# Nanobody swaps against dihydroneopterin aldolase

The target is dihydroneopterin aldolase from a Saprospiraceae bacterium: MNARVGIENAEFFSFHGYYPEERKSGHVFLVTAWVELGYSNKKDQVLSNTVNYENIFRISKEEMEIPRILLETVASDILIRLKTEFPEIRNGFVRIQKQAPQLGGKVESSFVEMTL

The starting nanobody, numbered sequentially along its chain: QVQLVESGGGLVQAGGSLRLSCAASGRTLSKYHMGWFRQAPGKEREFVAAILSSYGSKYYADSVKGRFTISRDNAKNTVYLQMNSLKPEDTAVYYCAAINISGYPDSGNDQPYYWGQGTQVTVSS

Predicted structure:
Amino acid sequence: MNARVGIENAEFFSFHGYYPEERKSGHVFLVTAWVELGYSNKKDQVLSNTVNYENIFRISKEEMEIPRILLETVASDILIRLKTEFPEIRNGFVRIQKQAPQLGGKVESSFVEMTL
Amino acid sequence: QVQLVESGGGLVQAGGSLRLSCAASGRTLSKYHMGWFRQAPGKEREFVAAILSSYGSKYYADSVKGRFTISRDNAKNTVYLQMNSLKPEDTAVYYCAAINISGYPDSGNDQPYYWGQGTQVTVSS
């Protein structure tokens, strides 16, 4: 039995971007991230080092605070940190959306996704 | 379109305070992510502060953190920047900005901001 724990559409003002102008003005991004864990019949027991959505949000926030050229780098670093800090993770997912990207037409968001 | 008008700039001694205001017409600011930027002579425009529309999260440049506070008054359709402990290096034209979340900017800019005209802040020693 597997359980998913995660955050959905967490909002960040960050300075990621391929072009230098983007890294100076900032933009709004949305982060969705979850991990899969093994679930046992030992309900309501406190387990040390169990990942929760507070950990996922903290790691996401910290990585979003580091300006990057590529969003893939941010997504990768979030997943690597999650796996390193919580080795019990069986799988993981990160999506980073850029709100209202300027692509020459009406686009609500662009995104990158990464899985472990 | 949204029209943004800054006010509250002026001359102040180092260590003093000013409060900038950004009033909007044409559209309600509560649905926009709002920001303040500044540009000193001979320098590129730089980020100062932002307040997001959804949860009201606030972001600050390292150079102003702990001294400046961004806030929003939805009843007055106005965004504020409270600037305390001002330093000569804070001297700049301050611009209010609204992020257009439609994804289709008029100018083809990769960052779809609407900009105000700016207000001058001068901090003397």

Every verdict on binding comes from a computed assessment of a predicted interface, so neither structures nor outcomes are measured.

## Candidate 1

The nanobody takes three swaps: His33 to Tyr, Tyr59 to Ile and Pro112 to Gln. His33 rests on target Val28 and hydrogen-bonds to target Gln99. Tyr59 lies against target Phe12 and Phe13, bonding to the latter's backbone, and Pro112 meets target His27. What do these swaps do to binding?

Result: They greatly weaken predicted binding, so the starting design remains the incumbent, the best so far. The candidate cannot be placed reliably on the target, leaving the cause open.

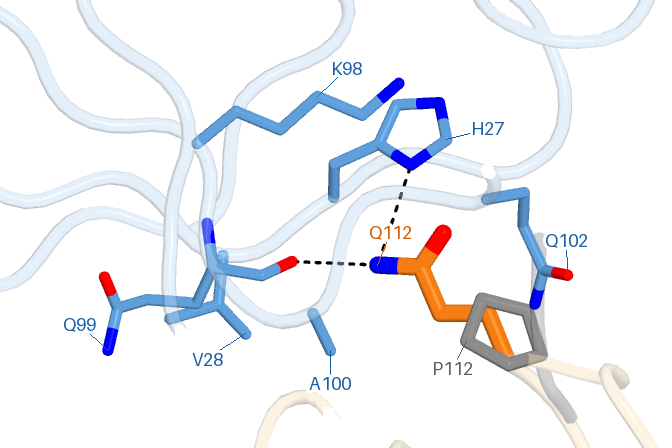
Pro112 to Gln, with the old side chain gray, the new one orange, and target residues including His27 and Gln102 blue. These views use one predicted model apiece and draw its polar contacts as dashes; only those that persist from model to model count as bonds in the text.

## Candidate 2

The binder swaps are Tyr59 to Phe, Asn100 to His and Tyr104 to Gln. Tyr59 engages target Phe12 and Phe13, Asn100 grazes target Ala100, and Tyr104 covers target Gly105 and Lys106. If only improvements are worth keeping, does this candidate qualify?

Result: It doesn't; predicted binding is about flat. The pose shifts, Phe59 keeps both aromatic neighbors without the hydrogen bond, and His100 and Gln104 make only light contact. The Tyr59 hydroxyl therefore seems dispensable here.

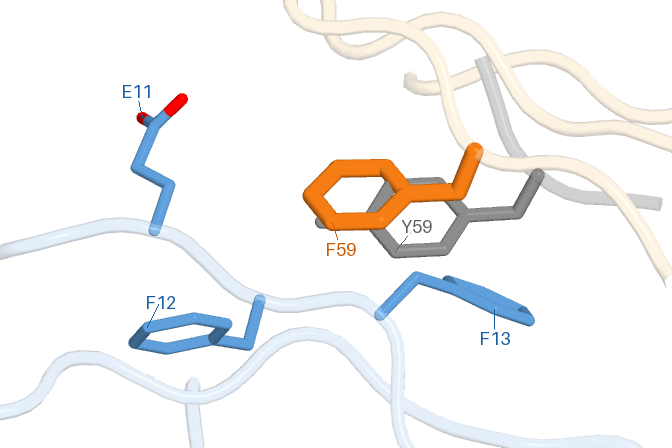
Tyr59 to Phe beside target Glu11, Phe12 and Phe13.

## Candidate 3

The binder's CDR3 loop takes Ile99 to His, Gly103 to His and Tyr113 to Lys. Ile99 brushes target Phe13, Gly103 skims the target loop around Pro101 and Gly105, and Tyr113 hydrogen-bonds to the target backbone at Ser25 and Gly26. Can this candidate out-bind the incumbent?

Result: No, it is predicted to fall far short, with no dependable pose. Crowding at position 103 or loss of the tyrosine's bonds could be responsible.

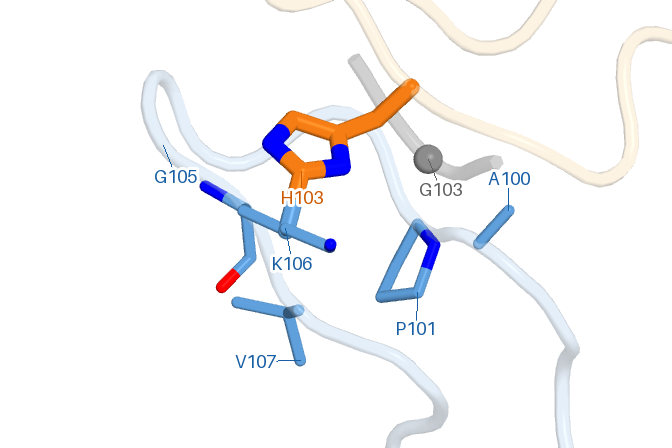
Gly103 to His near target Ala100, Pro101, Gly105, Lys106 and Val107.

## Candidate 4

Here the binder changes Asn109 to Asp, Pro112 to Tyr and Tyr113 to Thr. Asn109 just reaches target Gln102, Pro112 sits against target His27, and Tyr113 holds target Ser25 and Gly26. What happens to binding?

Result: Modelled binding weakens sharply, and no trustworthy arrangement emerges. Threonine may be too short to replace Tyr113, while removing proline may loosen the loop.

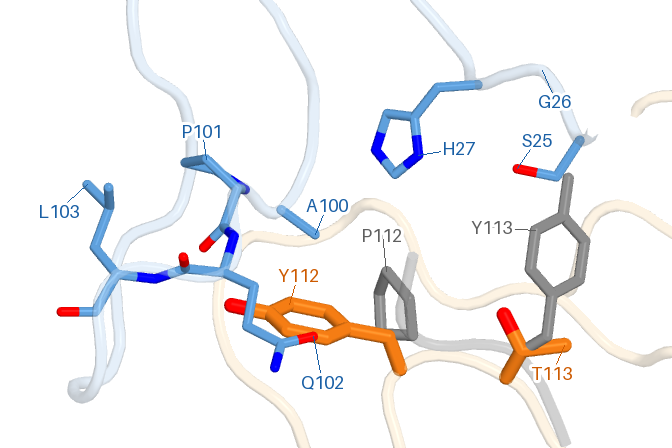
Tyr113 to Thr and Pro112 to Tyr, laid onto the incumbent's pose near target Ser25, Gly26 and His27.

## Candidate 5

The swaps are Ala50 to Gly and Leu52 to Met in CDR2, plus Tyr113 to Trp. Ala50 contacts target Phe13, Leu52 spans target Glu11, Phe13 and Val28, and Tyr113 bonds to target Ser25 and Gly26. Does this qualify as an improvement?

Result: It doesn't; computed binding drops steeply, and the new contacts are uncertain. Glycine removes a methyl group beside target Phe13 and tryptophan lacks tyrosine's hydroxyl, either of which might matter.

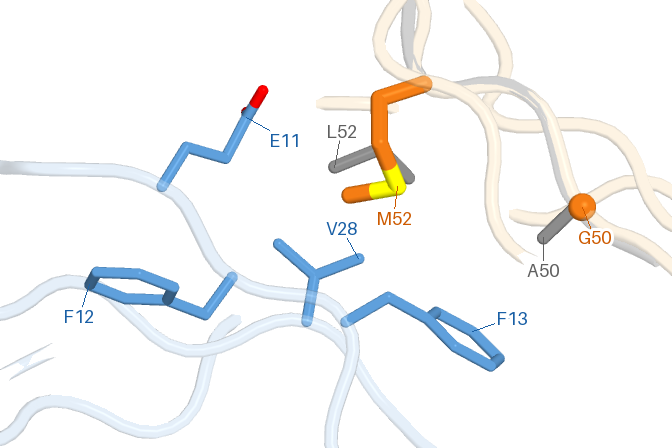
Leu52 to Met and Ala50 to Gly, overlaid on the incumbent's pose by target Glu11, Phe13 and Val28.

## Candidate 6

This binder carries Tyr55 to Phe, Tyr59 to Asn and Ile99 to Thr. Tyr55 and Ile99 lightly touch target Glu11 and Phe13, respectively, while Tyr59 presses against target Phe12 and Phe13. Can it out-bind the incumbent?

Result: No, its predicted binding is far weaker, and its position is unresolved. Small, polar asparagine is plausibly a poor substitute for a ring beside the target's phenylalanines.

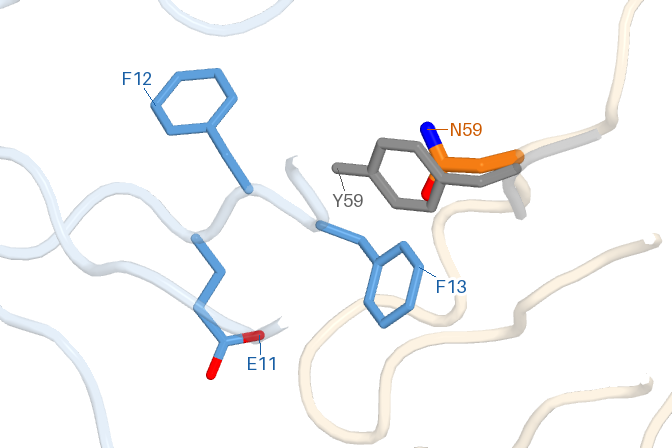
Tyr59 to Asn with target Glu11, Phe12 and Phe13.

## Candidate 7

The binder swaps are Ser54 to Glu, Ile101 to Leu and Gly108 to Asn. Ser54 hydrogen-bonds to target Glu11, Ile101 leans on target Gln99, and Gly108 has no consistent partner. What do they do to binding?

Result: They weaken predicted binding. Glu54 only grazes target Glu11, perhaps because like charges repel. Leu101 scarcely reaches target Gln99, suggesting that side-chain branching matters here.

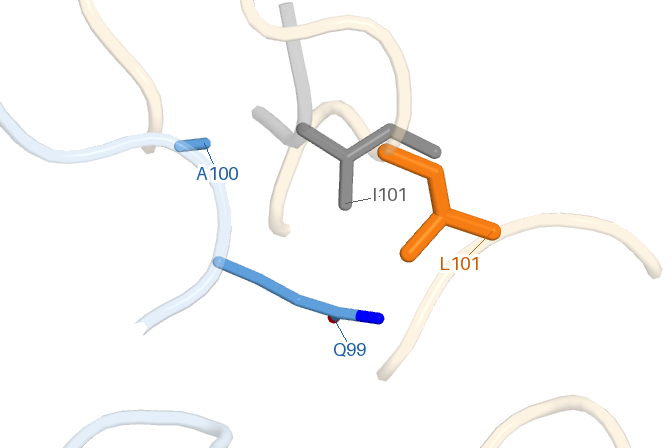
Ile101 to Leu next to target Gln99 and Ala100.

## Candidate 8

The nanobody takes Ser54 to Ile, Tyr59 to Ser and Ser102 to Thr. Ser54 bonds to target Glu11, Tyr59 covers target Phe12 and Phe13, and Ser102 brushes target Ala100 and Lys106. With a budget only for stronger binders, does this one qualify?

Result: It doesn't; expected binding goes far down, with no credible pose. Serine probably cannot fill the space Tyr59 leaves, and isoleucine cannot make Ser54's side-chain hydrogen bond.

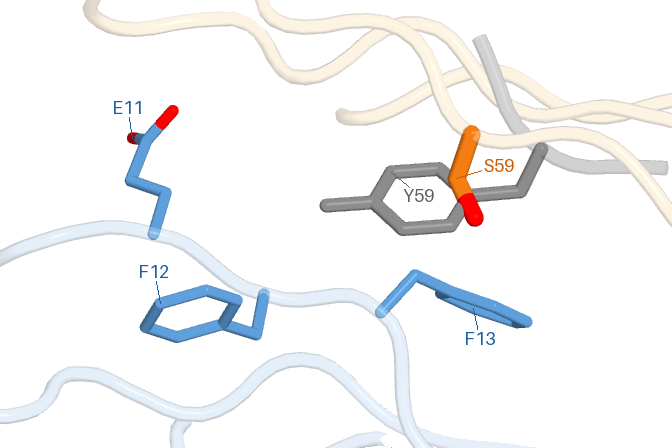
Tyr59 to Ser alongside target Glu11, Phe12 and Phe13.

## Candidate 9

CDR3 takes Ile99 to Trp, Asn109 to Gly and Asp110 to Thr. Ile99 has only marginal contact with target Phe13, as the other two have with target Gln102. Can this candidate out-bind the incumbent?

Result: Yes, it is predicted to, and it becomes the incumbent with all three swaps. Trp99 lies against target Phe13 and hydrogen-bonds to the backbone of target Gly26. Thr110 meets target Glu21, while Gly109 stays peripheral. Binder Gln111 gains a backbone hydrogen bond to target Ser25, and binder Tyr113 loses its bonds to that stretch.

Tryptophan's broad ring and NH donor seem suited to an aromatic patch bordered by backbone. Removing a negative charge near target Glu21 may also help, and no swap can be credited alone.

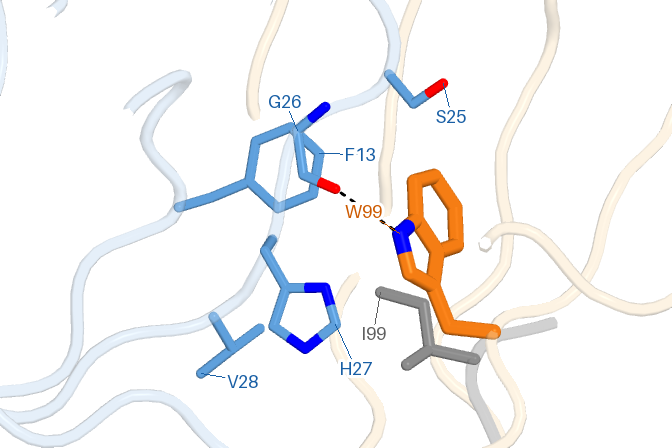
Ile99 to Trp among target Phe13, Ser25, Gly26, His27 and Val28.

## Candidate 10

The binder swaps are His33 to Tyr, Tyr104 to Glu and Gln111 to Thr. His33 links target Val28 and Gln99, and Tyr104 rests on target Lys106. Gln111 contacts target His27 and Gln102 besides bonding to Ser25. What is the effect on binding?

Result: Modelled binding weakens. Tyr33 keeps target Val28 but loses the bond to Gln99, a target residue that binder Ile101 also releases. Glu104 hardly reaches target Lys106 despite their opposite charges. Thr111 retains target Ser25 and His27 but not Gln102. Any of these losses could contribute.

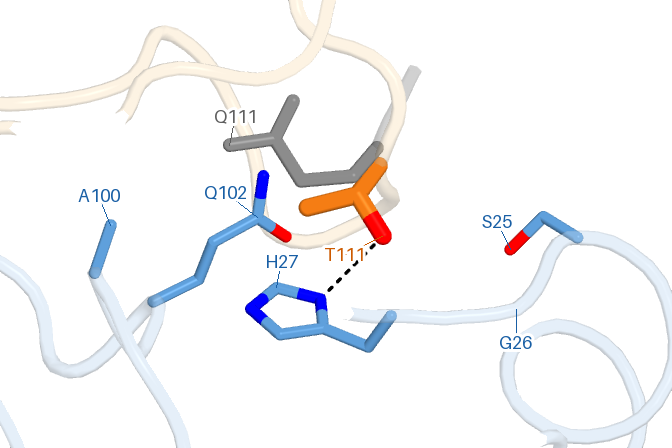
Gln111 to Thr near target Ser25, His27 and Gln102.

## Candidate 11

This binder combines Leu52 to Ile, Tyr59 to Arg and Ile101 to Leu. Leu52 touches target Glu11 and Val28, Tyr59 holds target Phe13 and bonds to its backbone, and Ile101 abuts target Gln99. Does it earn a place as an improvement?

Result: It doesn't; predicted binding goes down. Ile52 and Arg59 preserve the old contacts and add target Phe13 and Phe15, respectively. However, Leu101 leaves target Gln99 and binder Tyr104 comes off target Lys106, losses that may outweigh the gains.

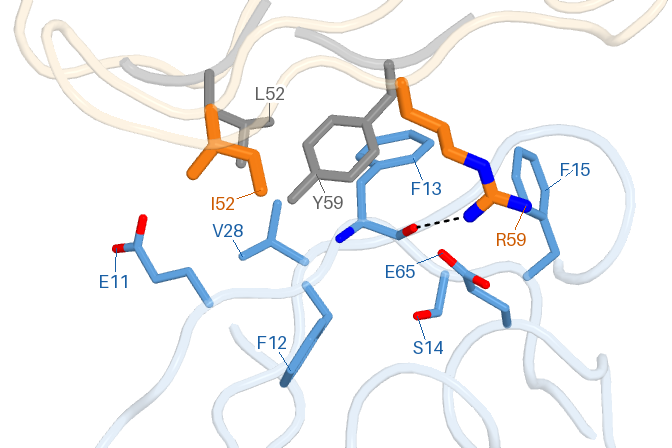
Leu52 to Ile and Tyr59 to Arg with target Glu11, Phe13, Phe15 and Val28.

## Candidate 12

The binder changes Ala50 to Val, Ser54 to Gly and Ser107 to Arg. Ala50 sits against target Phe13, Ser54 hydrogen-bonds to target Glu11, and Ser107 skims target Gln102. Can it out-bind the incumbent?

Result: Yes, in the prediction it can, and all three swaps pass into the new incumbent. Val50 still contacts target Phe13, while Gly54 and Arg107 have no lasting partners. Valine may fill the hydrophobic space better, but the contacts alone don't explain the gain.

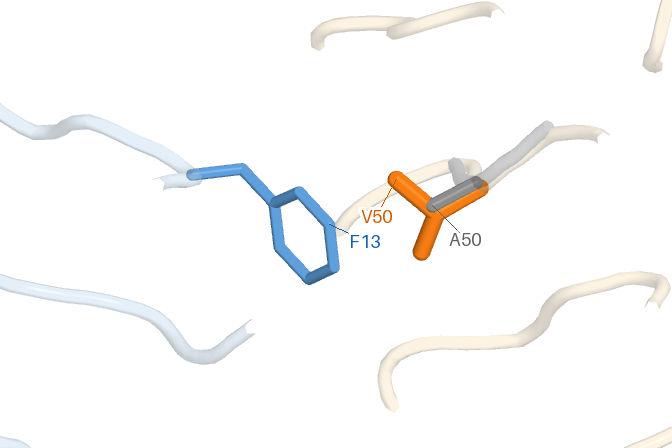
Ala50 to Val beside target Phe13.

## Candidate 13

The nanobody takes Tyr59 to Ala, Gly109 to Leu and Gln111 to Thr. Tyr59 holds target Phe13, Gly109 grazes target Gln102, and Gln111 engages target Ser25, His27 and Gln102. What do these swaps do to binding?

Result: They severely weaken computed binding and leave no reliable pose. Losing the ring at position 59 is a likely contributor, though the CDR3 swaps may share responsibility.

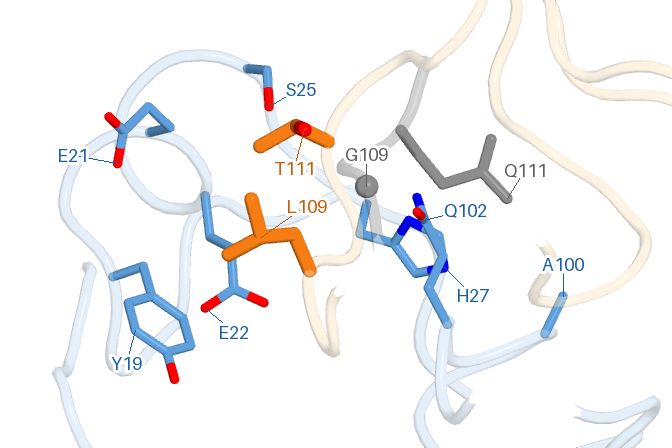
Gln111 to Thr and Gly109 to Leu near target Glu21, Ser25, His27 and Gln102.

## Candidate 14

The binder swaps are Val50 to Ala, Ile101 to Asn and Gln111 to Arg. Val50 meets target Phe13, Ile101 meets target Gln99, and Gln111 sits among target Ser25, His27 and Gln102. Does this qualify as a stronger binder?

Result: It doesn't; predicted binding falls a long way. Ala50 keeps target Phe13 and binder Trp99 settles against target Gly26, but Asn101 only brushes target Ala100 and Arg111 finds no stable contact. The losses at positions 101 and 111 probably matter, as may the return to alanine.

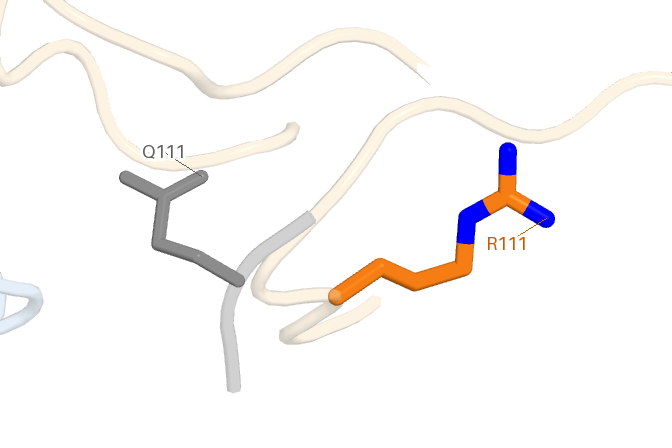
Gln111 to Arg, with the incumbent laid onto the candidate's pose.

## Candidate 15

This binder carries Leu52 to Asn, Tyr59 to Leu and Gly109 to Asn. Leu52 lies across target Glu11 and Val28, Tyr59 engages target Phe13, and Gly109 just reaches target Gln102. Can it out-bind the incumbent?

Result: No, modelled binding falls far short, and the placement is uncertain. A polar residue at 52 and a missing ring at 59 may both disturb the hydrophobic patch.

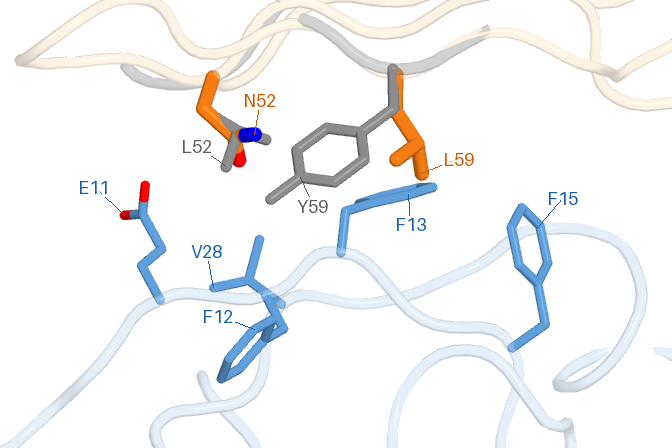
Leu52 to Asn and Tyr59 to Leu, laid onto the incumbent's pose by target Glu11, Phe13 and Val28.

## Candidate 16

The nanobody changes Leu52 to Tyr, Asn100 to Met and Tyr104 to Gln. Leu52 contacts target Glu11 and Val28, Asn100 skims target Ala100, and Tyr104 leans on target Lys106. What happens to binding?

Result: It is predicted to weaken greatly, with no convincing pose. Gln104 also appears in the roughly neutral candidate 2, so suspicion falls more on bulky Tyr52 or on Met100.

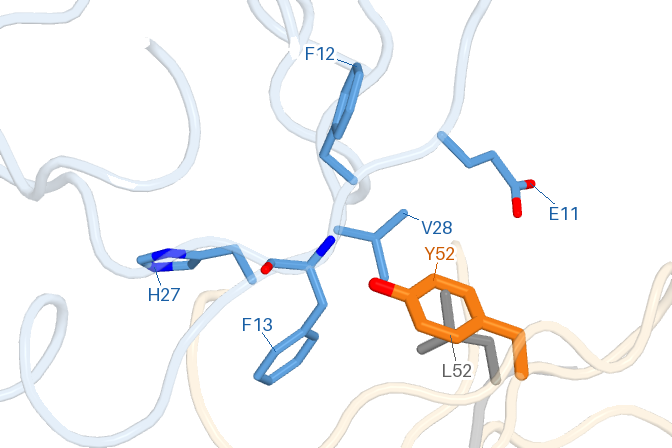
Leu52 to Tyr amid target Glu11, Phe13, His27 and Val28.

## Candidate 17

The binder swaps are Tyr59 to Leu, Tyr104 to Trp and Gln111 to Leu. Tyr59 holds target Phe13, Tyr104 touches target Lys106, and Gln111 engages target Ser25, His27 and Gln102. If only gains count, does this candidate qualify?

Result: It doesn't; expected binding drops heavily, and contacts cannot be assigned with confidence. This fits the other candidates with a smaller, non-aromatic residue at 59, although none isolates that change.

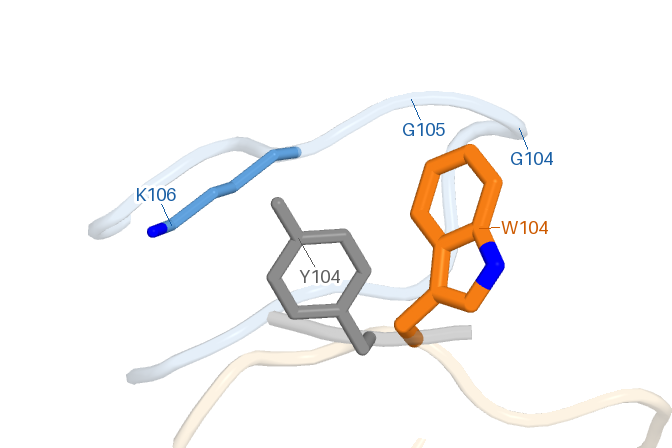
Tyr104 to Trp near target Gly104, Gly105 and Lys106.

## What this target wants

The best design is candidate 12, predicted to bind far better than the start. It carries Ala50 to Val, Ser54 to Gly, Ile99 to Trp, Ser107 to Arg, Asn109 to Gly and Asp110 to Thr.

Its sequence: QVQLVESGGGLVQAGGSLRLSCAASGRTLSKYHMGWFRQAPGKEREFVAVILSGYGSKYYADSVKGRFTISRDNAKNTVYLQMNSLKPEDTAVYYCAAWNISGYPDRGGTQPYYWGQGTQVTVSS

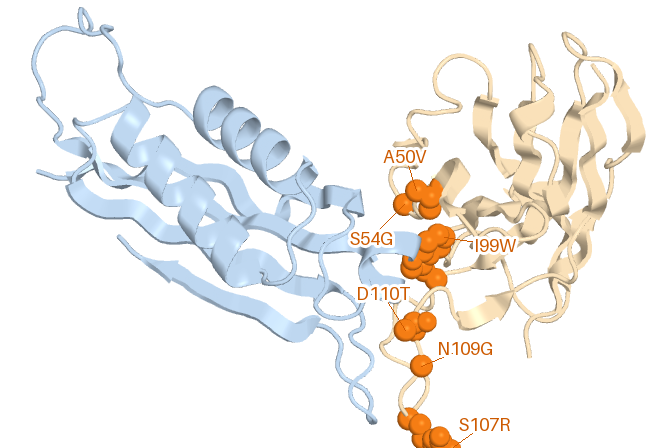
The whole final complex, with the target pale blue, the binder pale orange and side chains that differ from the start as orange spheres.

The predictions favor hydrophobic and aromatic side chains around target Phe13, supplied in the confidently modelled final interface by binder Phe47, Val50, Tyr59 and Trp99. The last two also hydrogen-bond to the target backbone, and binder Leu52 covers nearby target Glu11 and Val28.

Around that core, they favor binder His33 as a hydrogen-bonding partner and Ile101 as a branched neighbor for target Gln99, with binder Gln111 against target Ser25, His27 and Gln102. On the target helix, Ser25 meets binder Phe37, Glu21 meets binder Thr110, and Lys24 forms a salt bridge with binder Glu44. Binder Tyr104 rests on target Lys106, though it may be more replaceable.

Because swaps come in groups, lessons about single positions are inferences. The predictions argue against small or aliphatic residues at binder position 59, where only phenylalanine appears in a candidate that holds level. They also disfavor every candidate that replaces His33, Leu52, Ile101, Gln111, Pro112 or Tyr113, so those binder residues are safest kept.